# Trying substitutions in a minibinder against a phasin

A lone tryptophan sits on a helix of the target, a phasin domain-containing protein from Burkholderiales. Its broad ring stands out in a sequence rich in alanine and methionine.

The target sequence is: MIDKAQAELAKSLFEQTRAAALQAHDAWDMVMKAQKTMMDSMRGMGPPFAMAADQYDKLMDFHSKQYKAALDFMNKMSTEYQQMLSQGKK

The starting binder, 87 residues long, is: LFFPFSIESYQSFMREFFKERLEEIKEELKKKLREKYEDERDEETEKNIEEKVEEAVSFGEKLFENLLTGNIDEELLRKFLEFLKSP

The two are predicted to dock like this:
């Protein structure tokens, strides 16, 4: 049986950990988008610049996929937590 | 001016941001437990509060690392559920 104070502590920790990760990623994403705009503006300067912009697009895609996988994992844990609370309340 | 983005740079930024947030979380958790047990304020109660908070913070660090790497660790999920059951 989960103590109510323990459950509230764990909930706060989980939510704040998720919020901190989202805030950090949003700050990073703003910088990445600014850099992408600069890289896109340079594409017409020649093949080396276009190649660099393409590599940057791939890096952005990789980061986006990593972030989505991490969010899916956190949502799974949140669902398991909620299910345990519902069962434990009985 | 270009900033070299890599998976390592991303992970380093995320870890440093989280490390600062975790210290704030740690102090807030201590405050909540101290308020709950204010009528039992002695040395043993303070030690128990600090141990409980350190356990929660350690779990939060592992949760964040799983988020950062995308590595799903079934043992971590089991330990999280066990932590919720402990006194």
């Amino acid at each position: 049986m989960i103590d109510k104070a323990q459950a509230e502590l764990a909930k706060s920790l989980f939510e704040q950990t998720r919020a901190a990760a989202l805030q950090a990623h949003d700050a990073w994403d703003m910088v990445m988008k600014a850099q992408k705009t600069m890289m896109d503006s340079m594409r017409g300067m020649g093949p080396p610049f276009a190649m660099a912009a393409d590599q940057y697009d791939k890096l952005m895609d990789f980061h986006s996929k990593q972030y989505k996988a991490a969010l899916d994992f956190m949502n799974k844990m949140s669902t398991e937590y909620q299910q345990m609370l519902s069962q434990g309340k009985k | 001016l270009f900033f070299p983005f890599s998976i390592e740079s991303y992970q380093s930024f995320m870890r440093e941001f989280f490390k600062e947030r975790l210290e704030e979380i740690k102090e807030e958790l201590k405050k909540k437990l101290r308020e709950k047990y204010e009528d039992e304020r002695d040395e043993e109660t303070e030690k128990n509060i600090e141990e409980k908070v350190e356990e929660a913070v350690s779990f939060g660090e592992k949760l964040f690392e799983n988020l950062l790497t995308g590595n799903i660790d079934e043992e971590l999920l089991r330990k999280f559920l066990e932590f919720l059951k402990s006194p």

Every structure and outcome here is a computed prediction, untested in the lab. Each trial alters the parent, meaning the best design so far. Substituted residues belong to the binder, and the residues they touch belong to the target.

## L67->K

L67 lies in helix 2 of a starting binder that cannot be placed reliably on the target. Is lysine likely to make it stickier?

No, it is predicted to be less sticky. The pose stays uncertain, so no contacts explain why.

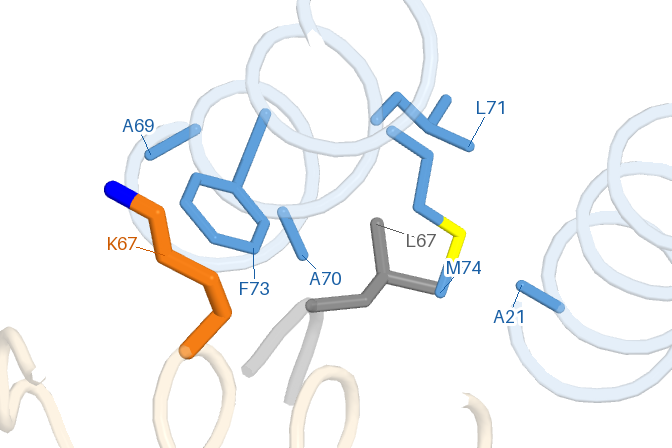
L67->K near target A21, A70 and M74, with the old side chain gray, the new one orange and target residues blue. Only one of the repeated predictions is pictured each time, with dashes for its possible hydrogen bonds; the description keeps to bonds found in a majority of the models.

## F5->L

F5 sits in the opening loop, its partners unknown. Would you agree that leucine makes a better binder?

The prediction disagrees: the two are about equal. No clear pose emerges, and the parent stays.

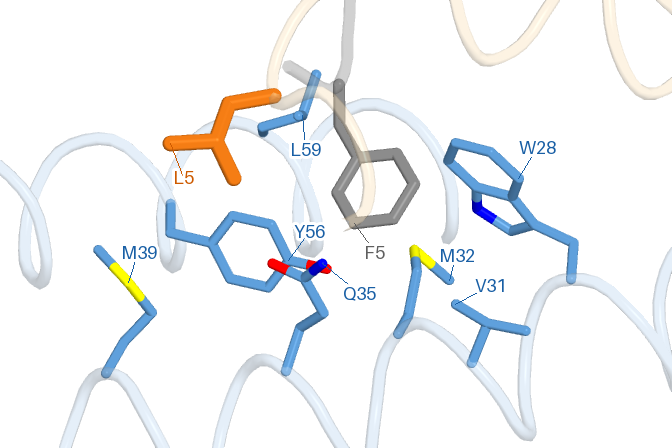
F5->L near target W28, M32 and Y56.

## F2->Y + F17->L

Neither loop residue F2 nor F17 in helix 1 has dependable contacts. Does this pair reduce affinity?

Yes, predicted affinity falls. With the pose still unresolved, the cause is unclear.

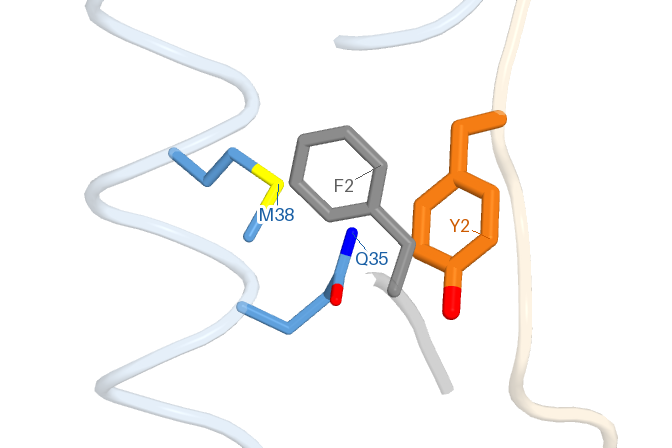
F2->Y near target Q35 and M38, with the old binder laid onto the new pose.

## F5->I + Y10->R

Like F5, Y10 in helix 1 has no established partners. What happens to complex formation when both change?

It is predicted to be favoured, and this becomes the parent. A defined pose appears, with I5 against W28, Q35 and Y56. R10 lies against W28, H63 and Q66 and hydrogen-bonds to H63. Arginine plausibly suits this mix of aromatic and polar neighbours, though either substitution could be responsible.

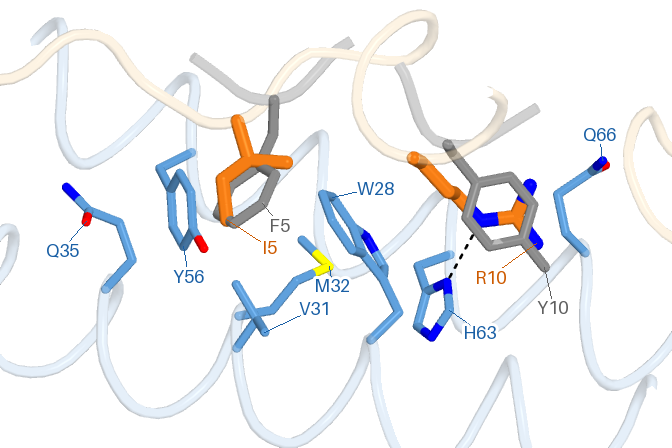
F5->I + Y10->R near target W28, Q35, Y56, H63 and Q66.

## R10->D + S86->E

R10 meets W28, H63 and Q66, while S86 in the tail grazes Q6. Would you keep a variant with acids at both positions?

Drop it, since predicted binding suffers badly. The pose becomes unreliable, perhaps because short aspartate cannot replace arginine's reach and hydrogen-bond donors.

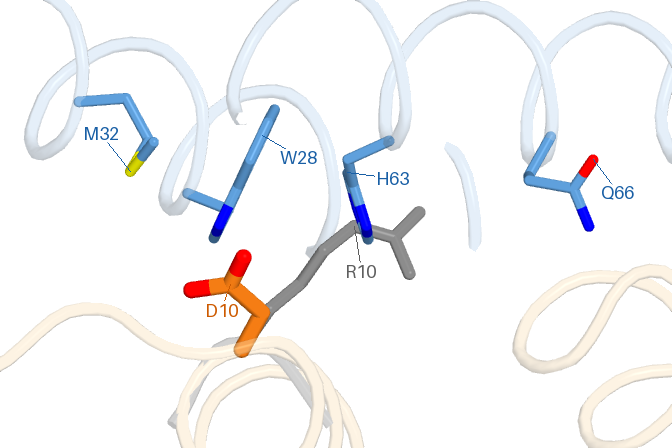
R10->D near target W28, H63 and Q66.

## I5->F + I72->V + F83->I

I5 touches W28, Q35 and Y56, and loop residue I72 touches F73. F83 in helix 3 rests on L9 and A10, its backbone hydrogen-bonded to Q6. What's the verdict on changing all three?

Unfavourable, with weaker predicted binding. No trustworthy pose remains to show which substitution matters.

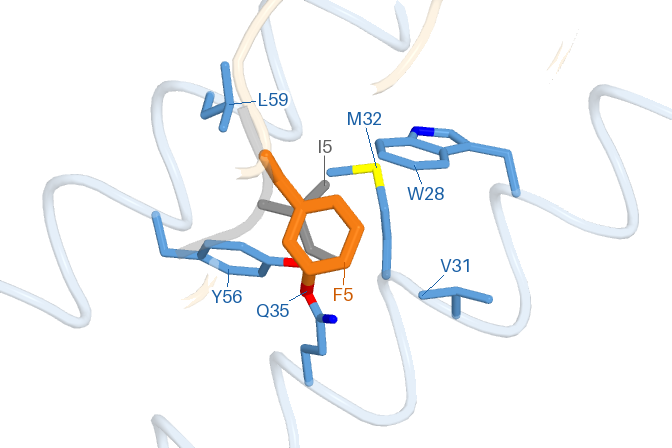
I5->F near target W28, Q35 and Y56.

## I25->Y + L76->W

I25 in helix 1 leans on Q16, and L76 in helix 3 brushes F73. Are two aromatic rings likely to make the binder stickier?

No, it is predicted to be far less sticky and loses its defined pose. One or both rings may be too bulky.

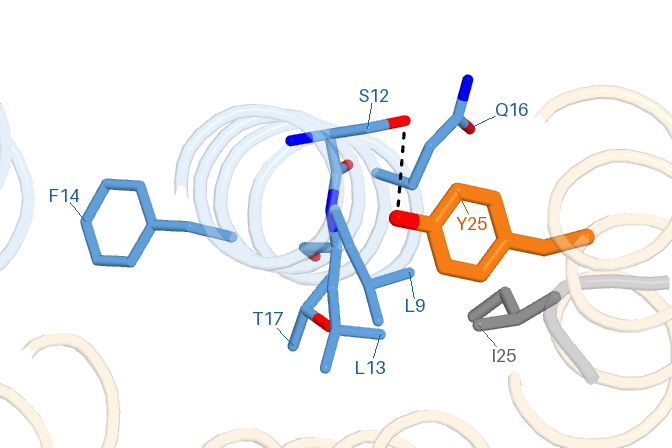
I25->Y near target L13, Q16 and T17.

## L67->V

In the current parent, L67 sits against A70 and M74. Valine makes a better binder: agree or disagree?

Agree, it is predicted to bind far better and becomes the parent. V67 retains both partners and adds A21. Binder K52, L63 and E74 gain contacts with target L9, F14 and F73 respectively, although binder R10 loses its hydrogen bond. A shorter hydrophobic side chain probably lets the helices settle together, consistent with long, charged lysine faring poorly here.

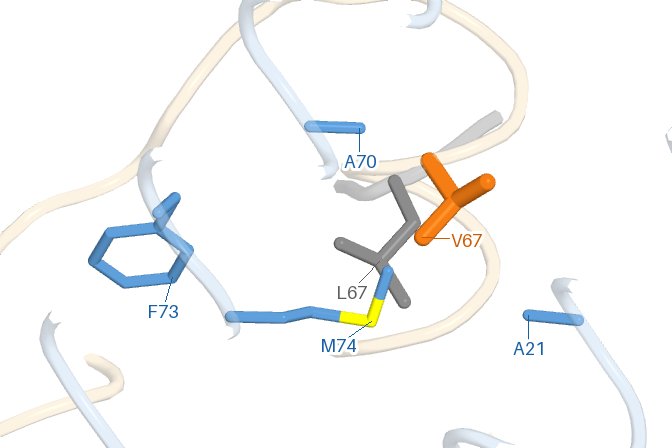
L67->V near target A21, A70 and M74.

## R10->F + M14->F

In helix 1, R10 touches W28 and H63, and M14 touches A24 and H25. Do two phenylalanines reduce affinity?

Yes, computed affinity drops sharply. F10 retains only W28, F14 trades H25 for A27, and binder F13 loses target A27 and W28. The rigid rings may unseat this stretch of helix.

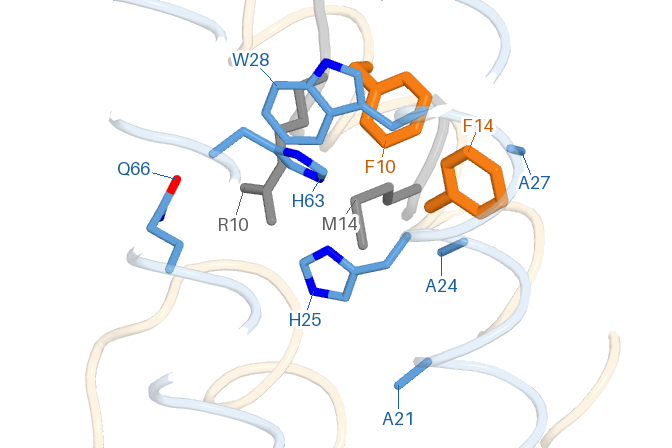
R10->F + M14->F near target A24, H25, W28 and H63.

## I5->F + I72->Y

I5 now contacts W28, M32, Q35 and Y56, while I72 rests on F73. How does complex formation respond to rings at both positions?

It is predicted to be disfavoured. F5 swaps M32 for V31, and Y72 adds A69 and a hydrogen bond to the backbone of A70. Losses elsewhere may outweigh these gains: binder F2 leaves target M38, and binder K52 loses its hydrogen bond to Q6 and contact with L9.

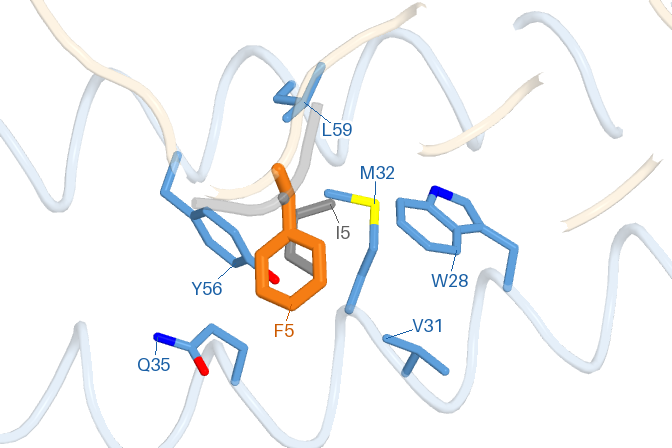
I5->F near target W28, V31, Q35 and Y56.

## V67->I

V67 nestles among A21, A70 and M74. Would you keep isoleucine, just one carbon larger?

Drop it, as modelled binding suffers greatly. I67 has the same partners, but binder K52 and E74 lose target L9 and F73. The site seems to prefer valine's size, with even a little extra bulk disturbing the wider fit.

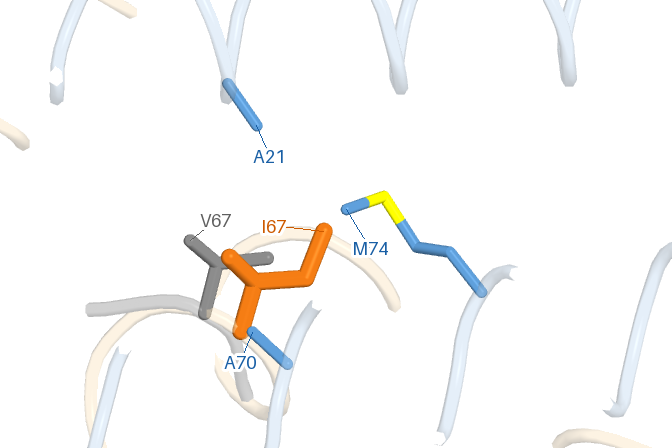
V67->I near target A21, A70 and M74.

## F17->M + F59->I + F83->Q

F17 covers Q23 and A24, F59 in helix 2 touches L13 and M77, and F83 meets Q6 and A10. What's the verdict on replacing these rings?

Strongly unfavourable, with much weaker predicted binding and no dependable pose. Lost hydrophobic surface is a possible cause, but the individual effects cannot be separated.

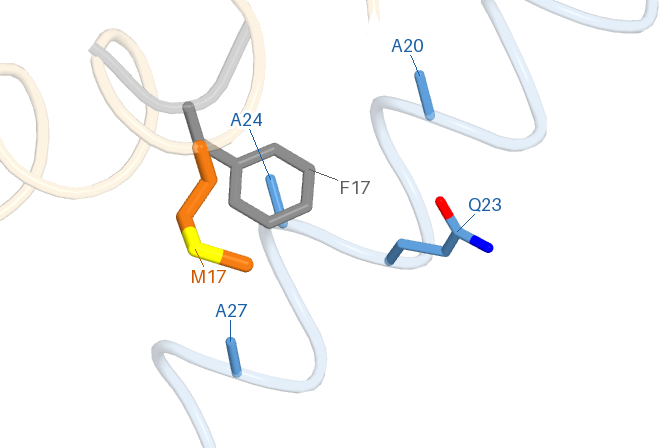
F17->M near target Q23, A24 and A27.

## M14->I

M14 lies against A24 and H25. Is isoleucine likely to make the binder stickier?

No, it is predicted to be much less sticky, and its placement becomes uncertain. Flexible, unbranched methionine probably fits where a side chain branching close to the backbone cannot.

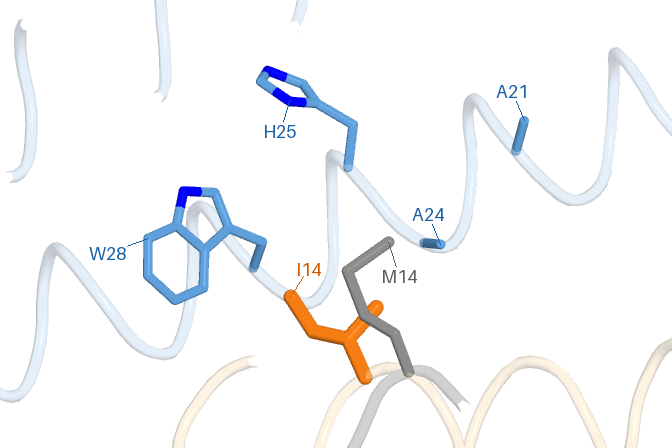
M14->I near target A24, H25 and W28.

## I5->F + L77->K + F83->L

I5 contacts W28, M32, Q35 and Y56. In helix 3, L77 touches F73, K76, M77 and E80, and F83 meets Q6 and A10. Would you agree that this trio beats the parent?

The prediction disagrees, with far worse binding. K77 forms a salt bridge with E80 but loses K76, L83 only skims the target, and F5 again trades M32 for V31. The salt bridge may not repay the lost hydrophobic packing.

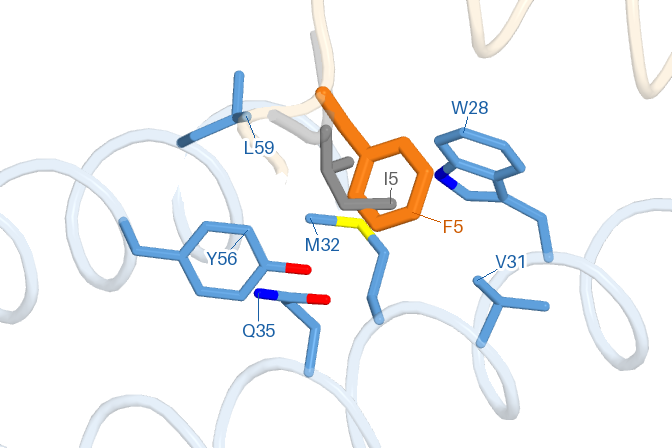
I5->F near target W28, V31, M32 and Y56.

## R21->S + K52->S + L68->F

R21 in helix 1 touches A20 and hydrogen-bonds to Q23. In helix 2, K52 hydrogen-bonds to Q6 and touches L9, while L68 grazes Q66. Does this combination reduce affinity?

Yes, expected affinity falls steeply, leaving no clear pose. The serines may be too short to reach the glutamines, though the new ring could also contribute.

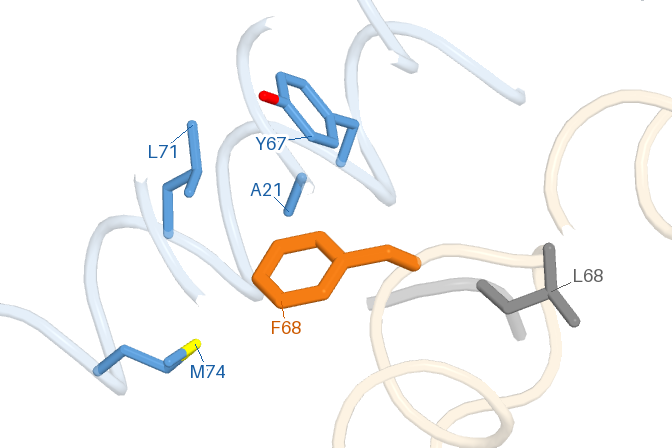
L68->F near target A21, Y67, L71 and M74.

## I5->F + E28->S + F59->I

I5 contacts W28, M32, Q35 and Y56, E28 in helix 1 hydrogen-bonds to Q16, and F59 touches L13 and M77. What do you predict for complex formation?

It is predicted to be favoured, making this the parent. F5 leaves Q35, keeps the other partners and reaches L59, M60 and H63. S28 preserves the Q16 bond, and I59 retains only L13.

The ring may be better seated among hydrophobic neighbours. However, I5->F also appears in losing combinations, so any benefit probably depends on the accompanying substitutions.

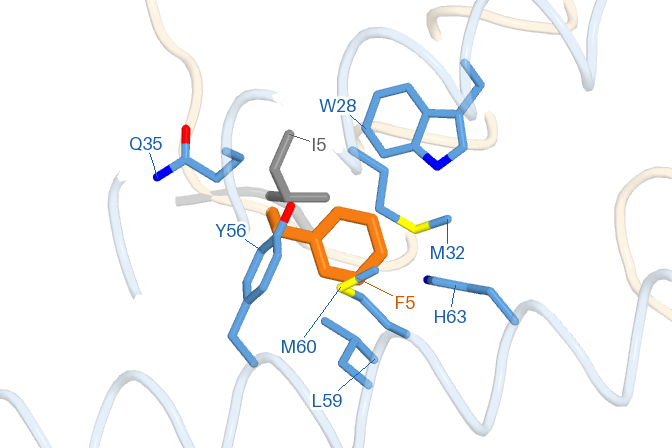
I5->F near target W28, M32, Y56, L59, M60 and H63.

## M14->I + I72->Y

M14 rests on A24 and H25, and I72 on A69 and F73. Would you keep this pair or drop it?

Drop it, because predicted binding suffers heavily. I14 adds W28, but Y72 loses A69, binder K36 loses its salt bridge to D3, and binder K52 releases Q6 and L9. The altered shapes may shift the whole binder.

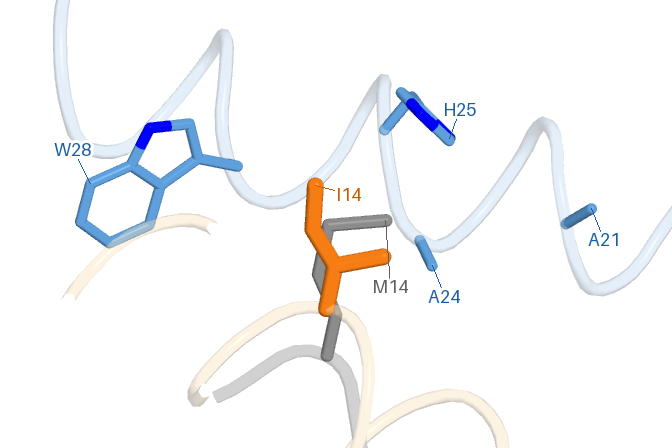
M14->I near target A21, A24, H25 and W28.

## F3->M + L77->F

Loop residue F3 has no consistent partner, whereas L77 touches F73, K76, M77 and E80. What's the verdict here?

Unfavourable, with far weaker computed binding. M3 finds no steady partner either, and F77 keeps only M77 and E80. The flat ring may fit this spot less well than leucine.

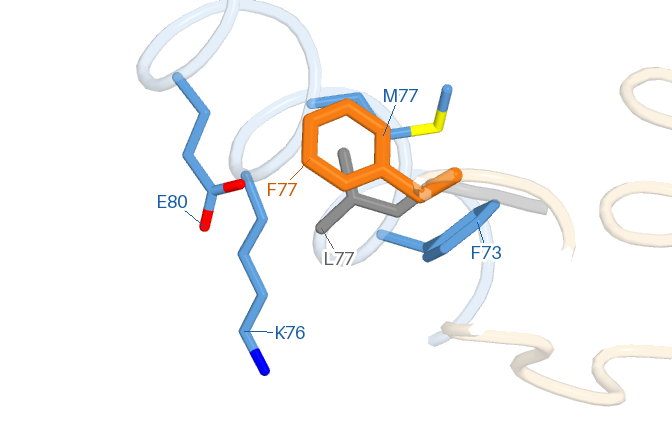
L77->F near target F73, K76, M77 and E80.

## Y10->R + E28->S + F59->I + L67->V

The best design carries these four substitutions, with position 5 back at its original phenylalanine. It has a confidently modelled interface and is predicted to bind far better than the start.

Its sequence is: LFFPFSIESRQSFMREFFKERLEEIKESLKKKLREKYEDERDEETEKNIEEKVEEAVSIGEKLFENVLTGNIDEELLRKFLEFLKSP

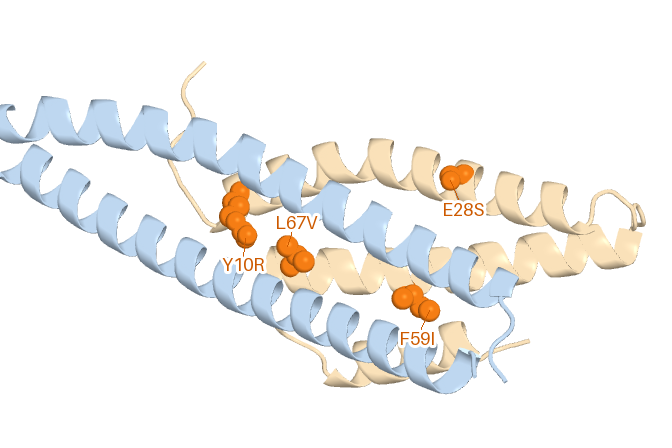
The whole final complex, with the target pale blue, the binder pale orange and side chains that differ from the start as orange spheres.

## What this target wants from a binder

The predictions favour a long hydrophobic face with carefully sized side chains. Single substitutions give the clearest lessons: small valine at binder position 67 against target A21, A70 and M74, and flexible methionine at 14 against target A24 and H25.

Combined substitutions offer softer support for phenylalanine or isoleucine at 5, depending on context, and arginine at 10, both beside target W28. They also point to isoleucine at 72 and leucine at 77 against target F73, and phenylalanines at 17 and 83 over target alanines. Long, positively charged binder residues R21, K36 and K52 add polar links to target Q23, D3 and Q6 respectively.

The predictions discourage extra bulk or a lysine at 67 and branching at 14. More tentatively, they argue against an acid at 10 and large rings at 14, 25, 72, 76 and 77. A new hydrogen bond or salt bridge is no guarantee of better predicted binding when packing is lost elsewhere.